Researcher: A proline in a loop of Rhizobium ClpS, the adapter protein of the ATP-dependent Clp protease, sits among several side chains of our starting antibody Fv.

The target is: MGSKDGALKPKTATKPRLKRPRLYKVILVNDDYTPREFVILVLRAVFRMSEETGYRVMMTAHKLGTCVVVVCARDIAETKASEATDLAKDAGFPLMFTTEPEE

The starting design is: VH: DVQLVESGGGLVQPGGSRKLSCSASGFTFRTKFMHWVRQAPEKGLEWVAYIIPYRGFTYYADTVKGRFTISRDDPKNTLFLQMTSLRSEDTAMYYCVREDSKYGGGAFAFWGQGTTLTVSS VL: DIVMTQATSSVPVTPGESVSISCRSSKSLVYSNGQTFLYWFLQRPGQSPQLLIYRVSNRASGVPDRFSGSGSGTAFTLTISRLEAEDVGVYYCMQWNFISATFGAGTKLELK

Predicted structure:
């Protein structure tokens, strides 16, 4: 329960859920097997990060377990997460990106 | 069977341009890291460029940066190397190379037979 | 940039002997996951290069067990036991750093 702070299911008159576009997070998940250099390559190639930003995102995921990479429309988020994860799979690494709704 | 067939070589004058092609078959091309590697007459191997799957992100050797462009046409299973401002030092056999993920990144397991570029007046 | 050095350019050989080929890198090839991205290739006369060894010591598919790789850090060795006449050609080491590859200059094995 957590009542949703106004969100989950029962709720009040102002309920814009059906008309409001929902944004999605793309999340980098840390692992101990993928070389850091490859993680930065993926962040640059798929998410258009500079090397410096890619390093910070990678290090955040290393320290905290995950890092939000970008927030965007659902179809874009799912496409980028899938492309990044497949890129790693095809290079032989377990690196993974996931998506979840913002909020 | 994996097959890589290069074409488009031949004789070109210095300062000229040429586009090499590599036709791929026997595997899912769009998911593979693809490279060009060259070998000048009587010389060793020199890596030239690569392109990753999906977004087409590219890297180049310093010796060709700014003059060569690697690209791919995934629906046609074809890799390209567009070369401009050619120099005599670019004379070489050019190989199309595919990585194999079962050996990890950088495993250049599949090579074409090559196409020869000669840059001469 | 990483420089790959094969100090010996040519080695005369006799079938049946054991031969070692050395390769050194200008910096360590060990990456954050503990792996080392060092490769060996053979180019026989008139042929395209063939991958022999991946990640220092692992034989590629179809490569006979007389080929073995070893080394760590910056120093690597390819050893051929009981060399056969078909093993003549030029041997290249290569490093991969996810941005570019660098080959050594090659070591040619040729029959005495």
């Amino acid at each position: 329960m957590g009542s949703k702070d106004g969100a989950l299911k029962p709720k009040t008159a102002t309920k814009p859920r059906l008309k409001r576009p929902r944004l999605y997070k793309v999340i980098l998940v840390n692992d101990d097997y993928t070389p850091r250099e490859f993680v930065i390559l993926v962040l640059r190639a798929v998410f258009r990060m500079s090397e410096e930003t890619g390093y910070r995102v990678m290090m955040t995921a290393h320290k905290l377990g995950t890092c939000v990479v970008v927030v965007c429309a659902r179809d874009i988020a799912e496409t980028k997460a899938s492309e990044a994860t497949d890129l790693a799979k095809d290079a032989g690494f377990p690196l993974m990106f996931t998506t979840e709704p913002e909020e | 069977d994996v097959q890589l067939v290069e074409s488009g070589g031949g004789l070109v004058q210095p300062g000229g341009s040429r586009k090499l092609s590599c036709s791929a078959s026997g595997f899912t091309f769009r998911t593979k890291f693809m490279h060009w590697v060259r070998q000048a007459p009587e010389k060793g191997l020199e890596w030239v460029a690569y392109i990753i799957p999906y977004r087409g992100f590219t890297y180049y050797a310093d010796t060709v940066k700014g003059r060569f462009t690697i690209s791919r046409d995934d629906p046609k299973n074809t890799l390209f190397l567009q070369m401009t401002s050619l120099r005599s030092e670019d004379t070489a056999m050019y190989y199309c190379v595919r990585e194999d993920s079962k050996y990890g990144g950088g495993a250049f397991a599949f090579w074409g037979q090559g196409t020869t570029l000669t840059v001469s007046s | 940039d990483i420089v790959m050095t094969q100090a010996t350019s040519s080695v005369p050989v006799t079938p049946g002997e054991s031969v070692s080929i050395s390769c050194r890198s200008s910096k360590s090839l060990v990456y954050s996951n503990g792996q080392t991205f060092l490769y060996w290739f053979l180019q026989r006369p008139g042929q395209s290069p063939q991958l022999l060894i991946y990640r220092v010591s692992n034989r590629a598919s179809g490569v006979p067990d007389r080929f073995s790789g070893s080394g760590s850090g910056t120093a690597f060795t390819l050893t051929i036991s009981r060399l056969e006449a078909e093993d003549v050609g030029v041997y290249y080491c290569m490093q991969w750093n996810f941005i570019s590859a660098t080959f050594g200059a090659g070591t040619k094995l040729e029959l005495k």

HC and LC mark the heavy and light chains, each numbered sequentially rather than by an antibody scheme. What holds the complex together?

Modeller: All the structures and binding effects here come from computation, not experiment. CDR-L1 and CDR-L3 surround that proline, target P35, while CDR-H2 lies against helical target residues, including L41, A45, E83 and L87.

Researcher: What happens with HC F33L + LC S32K + LC F98Y?

Modeller: Predicted affinity falls sharply. HC F33, in CDR-H1, lay against target L87, and LC S32, in CDR-L1, hydrogen-bonded to the target R36 backbone. LC F98, in CDR-L3, nestled among target P35, E37, F38 and F93, a largely nonpolar patch that may not welcome a hydroxyl. The variant cannot be placed reliably, so the cause is uncertain.

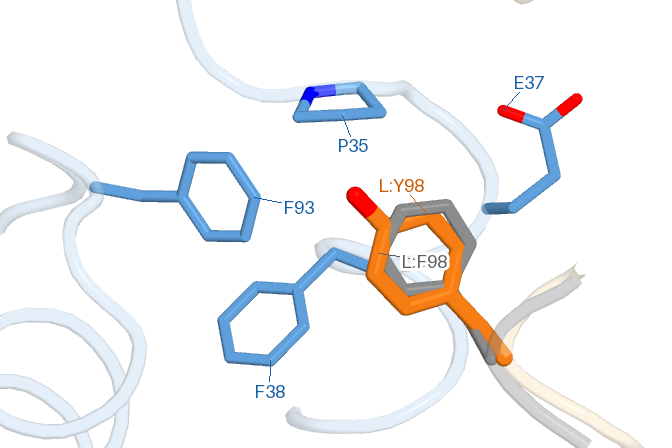
LC F98Y overlaid on the earlier pose near target P35, E37, F38 and F93, with old side chains gray, new ones orange and target residues blue. Only one of the repeated predictions is pictured each time, with dashes for its possible hydrogen bonds; the text follows the consensus of the predictions, so the two can differ.

Researcher: And HC P53L + HC S101Y?

Modeller: That pair is predicted to impair binding severely, and no dependable pose emerges. HC P53 touched target L87, and HC S101, in CDR-H3, hydrogen-bonded to the target D90 backbone. Losing proline's rigidity or crowding in a tyrosine could each be responsible.

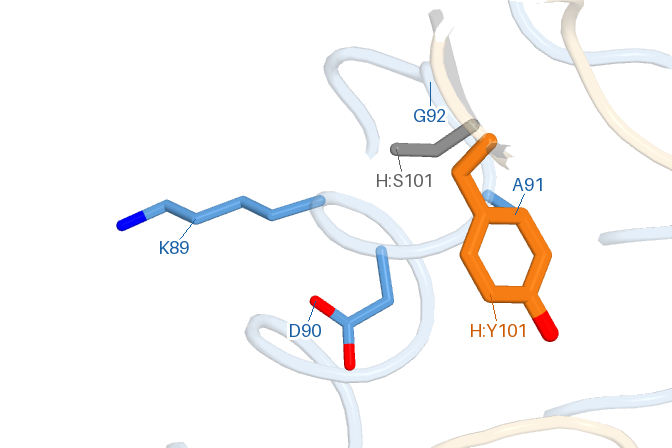
HC S101Y beside target K89, D90, A91 and G92.

Researcher: How does HC I52L + HC R55Y + HC K102V fare?

Modeller: Predicted affinity rises substantially, making this the best design so far. HC R55 formed a salt bridge with target E83 but sat near the positive K80. Tyrosine plausibly relieves that repulsion while hydrogen-bonding to E83 and meeting target V46. HC residue 52 trades target L87 for L41, and HC residue 102 has no lasting contact either way. The three changes share the credit.

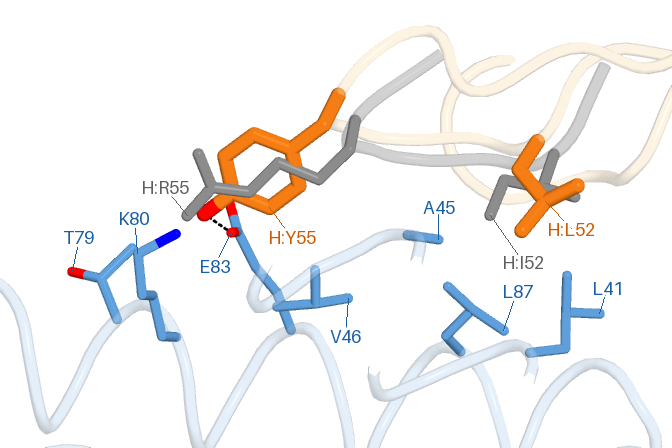
HC R55Y + HC I52L among target L41, A45, V46, K80, E83 and L87.

Researcher: Building on that, what about HC Y54H + HC S101A?

Modeller: Predicted affinity falls, so neither is kept. HC Y54 rested against target E83 and L87, whereas the smaller, more polar histidine holds no consistent contact. The alanine touches target A91 where serine touched D90. The lost aromatic packing is a plausible cause, though untested alone.

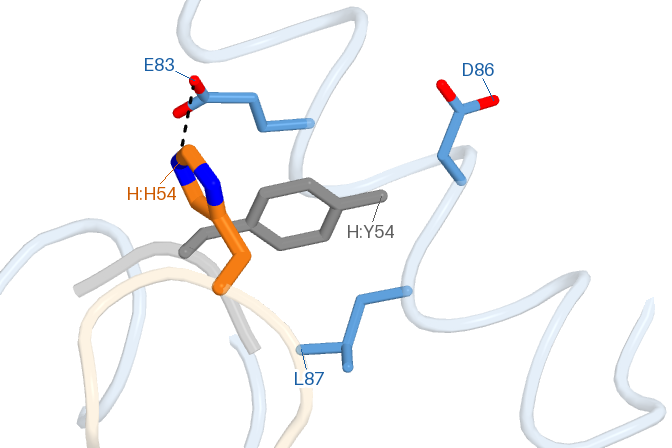
HC Y54H near target E83, D86 and L87.

Researcher: What do HC T31S + HC F57E do?

Modeller: They are predicted to improve binding, and this becomes the best design so far. HC F57 lay along target L41, R44 and A45; glutamate stays against R44 and adds a salt bridge. HC residue 31, in CDR-H1, only grazes the target before and after. Elsewhere, HC R30 pairs with target E83, while HC L52 and P53 reach target A45, so the gain may partly reflect a resettled interface.

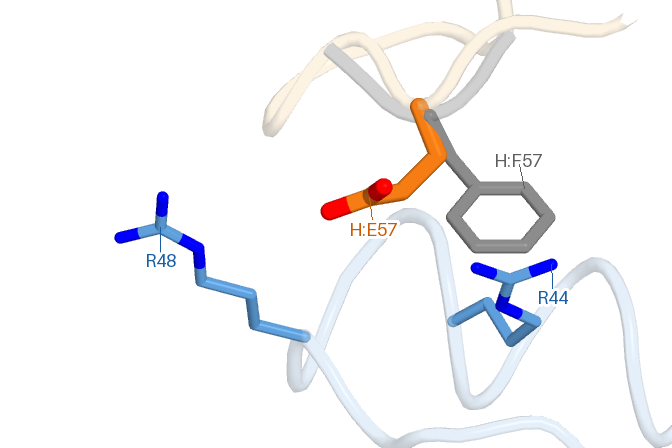
HC F57E near target R44 and R48, with the old binder overlaid on the new pose.

Researcher: What about HC Y55M + HC Y59L + LC Q35R?

Modeller: Predicted affinity falls steeply, with no trustworthy pose. In the best design so far, HC Y55 spreads across target A45, V46, F47 and R48, with a backbone-to-backbone hydrogen bond to A45. Methionine lacks its flat ring, and leucine cannot reproduce the hydrogen bond from HC Y59 to target R44. LC Q35 merely brushed target F93.

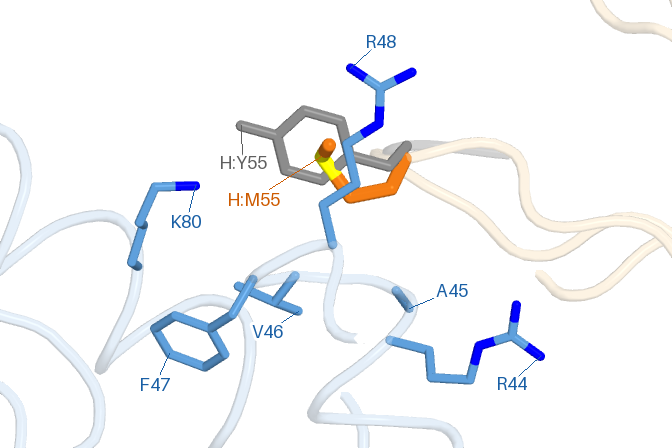
HC Y55M overlaid on the earlier pose beside target R44 through R48.

Researcher: How about HC Y55E + LC V30Y?

Modeller: The pair is predicted to impair binding greatly. Glutamate only skims target R48, giving up the tyrosine's broad contact, and HC P53 leaves target A45. LC residue 30, in CDR-L1, has no regular contact in either form. That suggests the stretch around target V46 needs packing more than an opposite charge for R48.

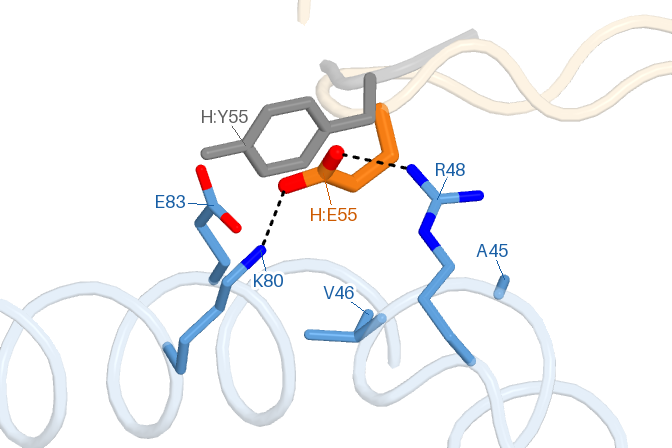
HC Y55E near target A45, V46 and R48, with the old binder overlaid on the new pose.

Researcher: And HC Y55D + HC V102I + HC Y103R?

Modeller: There is a large fall in predicted affinity, and the pose is unresolved. In CDR-H3, HC V102 and Y103 had only glancing contact with target D90 and A91. I suspect the short, charged aspartate, which could cover little of the surface HC Y55 did.

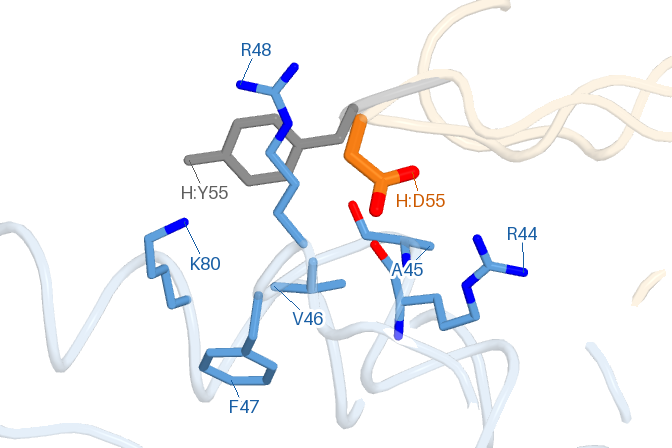
HC Y55D overlaid on the earlier pose beside target R44 through R48.

Researcher: What comes of HC L52G + HC Y55E + HC S101N + LC R55S?

Modeller: Together they are predicted to impair binding badly, leaving no credible placement. Glycine removes the side chain lying against target L41 and A45, and the ring at HC 55 goes too, probably stripping CDR-H2 of much nonpolar contact. HC S101 touched target D90; LC R55, in CDR-L2, had no stable partner.

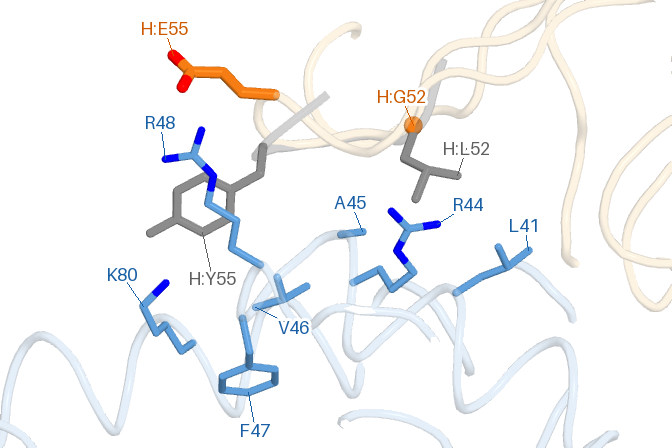
HC Y55E + HC L52G overlaid on the earlier pose near target L41, A45, V46 and R48.

Researcher: What about LC Y31V + LC S32N + LC Q35N + LC F98N?

Modeller: Predicted affinity falls a long way, and the binder's position is uncertain. LC F98 contacted target P35, E37, F38 and L41, and a small polar asparagine is unlikely to fill that space. LC S32 hydrogen-bonded to target R36 and E37, while LC Y31 and Q35 made only light contact.

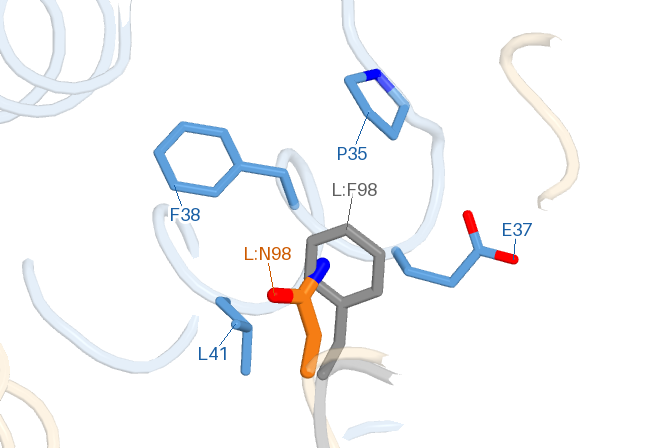
LC F98N overlaid on the earlier pose among target P35, E37, F38 and L41.

Researcher: How does HC R30K + HC F33V + HC Y54L + LC N33L do?

Modeller: It is predicted to impair binding heavily. Lysine loses the HC R30 salt bridge to target E83, valine meets target L41 instead of F38, and leucine at HC 54 keeps target E83 but loses V46 and L87. LC L33 lacks asparagine's side-chain hydrogen bond to the target Y33 backbone and lies against target Y55 instead. Any of these losses could matter.

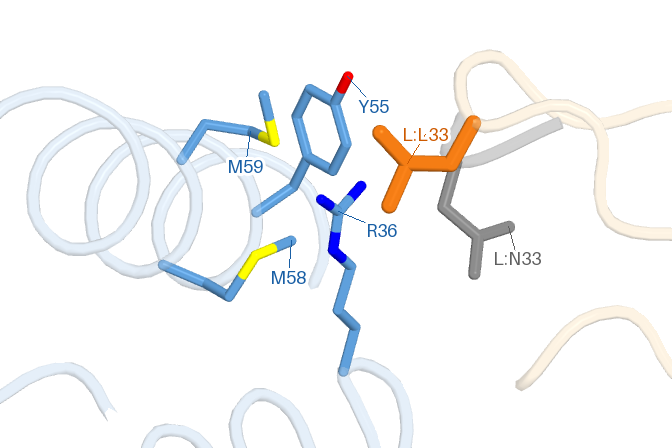
LC N33L near target R36, Y55, M58 and M59, with the old binder overlaid on the new pose.

Researcher: And LC S32Y + LC F98N?

Modeller: Predicted affinity falls markedly, without a pose I can interpret. Tyrosine may be too bulky to keep serine's hydrogen bonds to target R36 and E37, and asparagine again removes the ring beside target P35 and F38. Their effects cannot be separated.

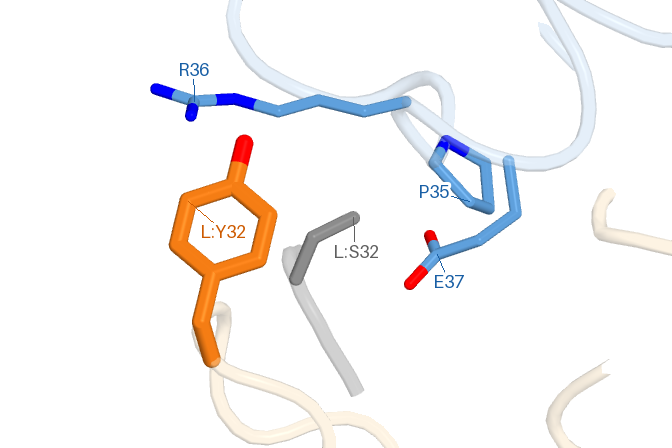
LC S32Y overlaid on the earlier pose beside target P35, R36 and E37.

Researcher: What happens with HC Y55L + HC Y59H + HC S101N?

Modeller: The variant is predicted to impair binding severely and yields no convincing pose. Leucine is hydrophobic, but may not span target A45 through R48 as tyrosine did. Histidine may fall short of target L41 and R44, and asparagine adds bulk beside target D90.

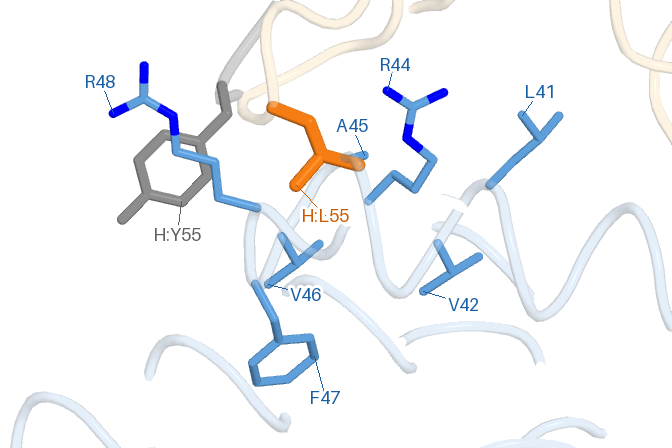
HC Y55L overlaid on the earlier pose near target L41 and R44 through R48.

Researcher: What about HC L52Y + HC S101G + LC F37Y?

Modeller: Predicted affinity falls sharply, and the binder shifts. HC residue 52 leaves target L41 and A45 for R56, perhaps because tyrosine is too large for the original spot. Glycine loses target D90, and LC residue 37, in CDR-L1, leaves target P35 and only brushes target Y55.

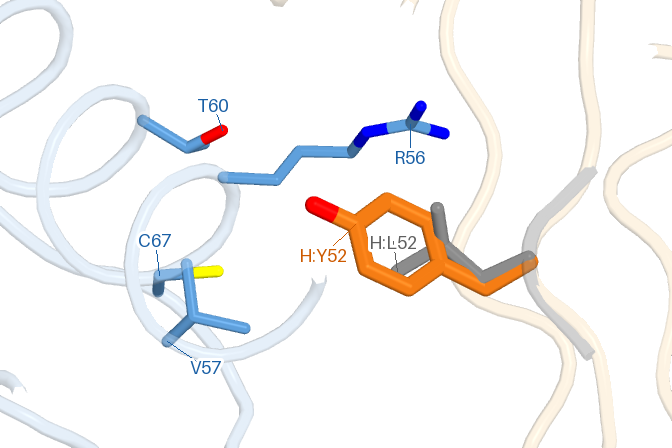
HC L52Y near target R56, V57, T60 and C67, with the old binder overlaid on the new pose.

Researcher: And HC D100G + HC S101A + LC V30Y + LC I99K?

Modeller: Predicted affinity rises, and all four are kept. Both CDR-H3 positions now just graze target D90, and neither LC position has a persistent contact. Elsewhere, HC Y59 gains a hydrogen bond to target E51. Removing an aspartate near target D90 may ease repulsion, but the contacts explain little. HC S101A and LC V30Y also appeared in poorer variants, so their individual worth is unclear.

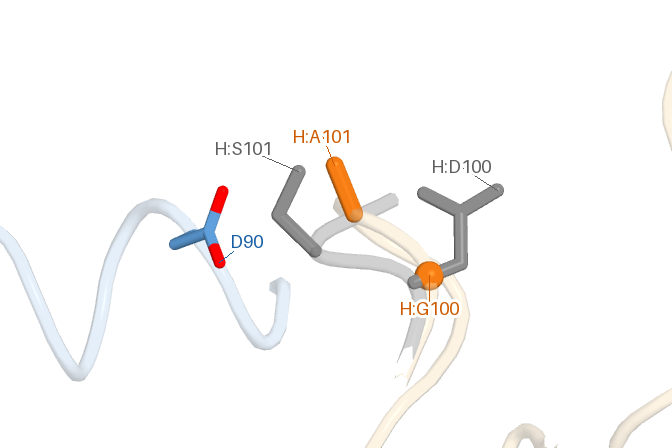
HC S101A + HC D100G beside target D90.

Researcher: Which design comes out best overall?

Modeller: That last variant, with predicted affinity far above the start and a confidently modelled interface. It carries HC T31S + I52L + R55Y + F57E + D100G + S101A + K102V and LC V30Y + I99K.

Its sequence is: VH: DVQLVESGGGLVQPGGSRKLSCSASGFTFRSKFMHWVRQAPEKGLEWVAYILPYYGETYYADTVKGRFTISRDDPKNTLFLQMTSLRSEDTAMYYCVREGAVYGGGAFAFWGQGTTLTVSS VL: DIVMTQATSSVPVTPGESVSISCRSSKSLYYSNGQTFLYWFLQRPGQSPQLLIYRVSNRASGVPDRFSGSGSGTAFTLTISRLEAEDVGVYYCMQWNFKSATFGAGTKLELK

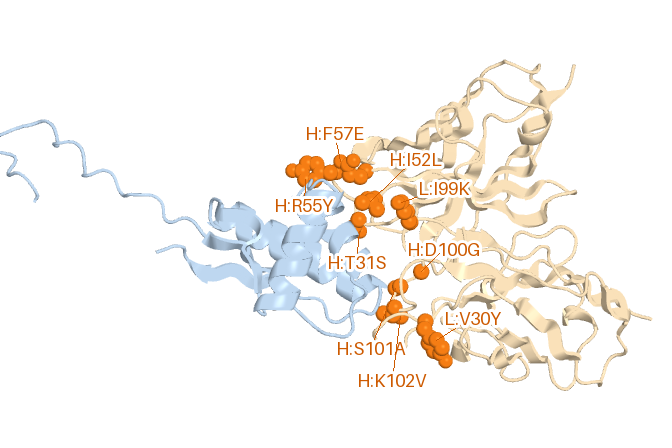
The final complex, with the target pale blue, the binder pale orange and side chains that differ from the start as orange spheres.

Researcher: So what does this target want from a binder?

Modeller: The predictions favor a CDR-H2 rich in nonpolar contact: tyrosine at HC 55 across target A45 through R48, tyrosine at HC 54 against V46 and L87, and leucine and proline at HC 52 and 53 beside A45. Polar partners complement these: HC E57 for target R44, HC R30 for target E83, and HC Y59 for target R44 and E51.

Around target P35, they favor phenylalanines at LC 37 and 98, with LC N33 hydrogen-bonding to the target backbone. CDR-H3 meets target D90 and A91 through backbone hydrogen bonds, and the preferred design has small residues at HC 100 and 101.

They argue against charged or aliphatic replacements for HC Y55, glycine or a bulky ring at HC 52, and polar replacements for LC F98. Every variant combined several changes, so these preferences remain inferences.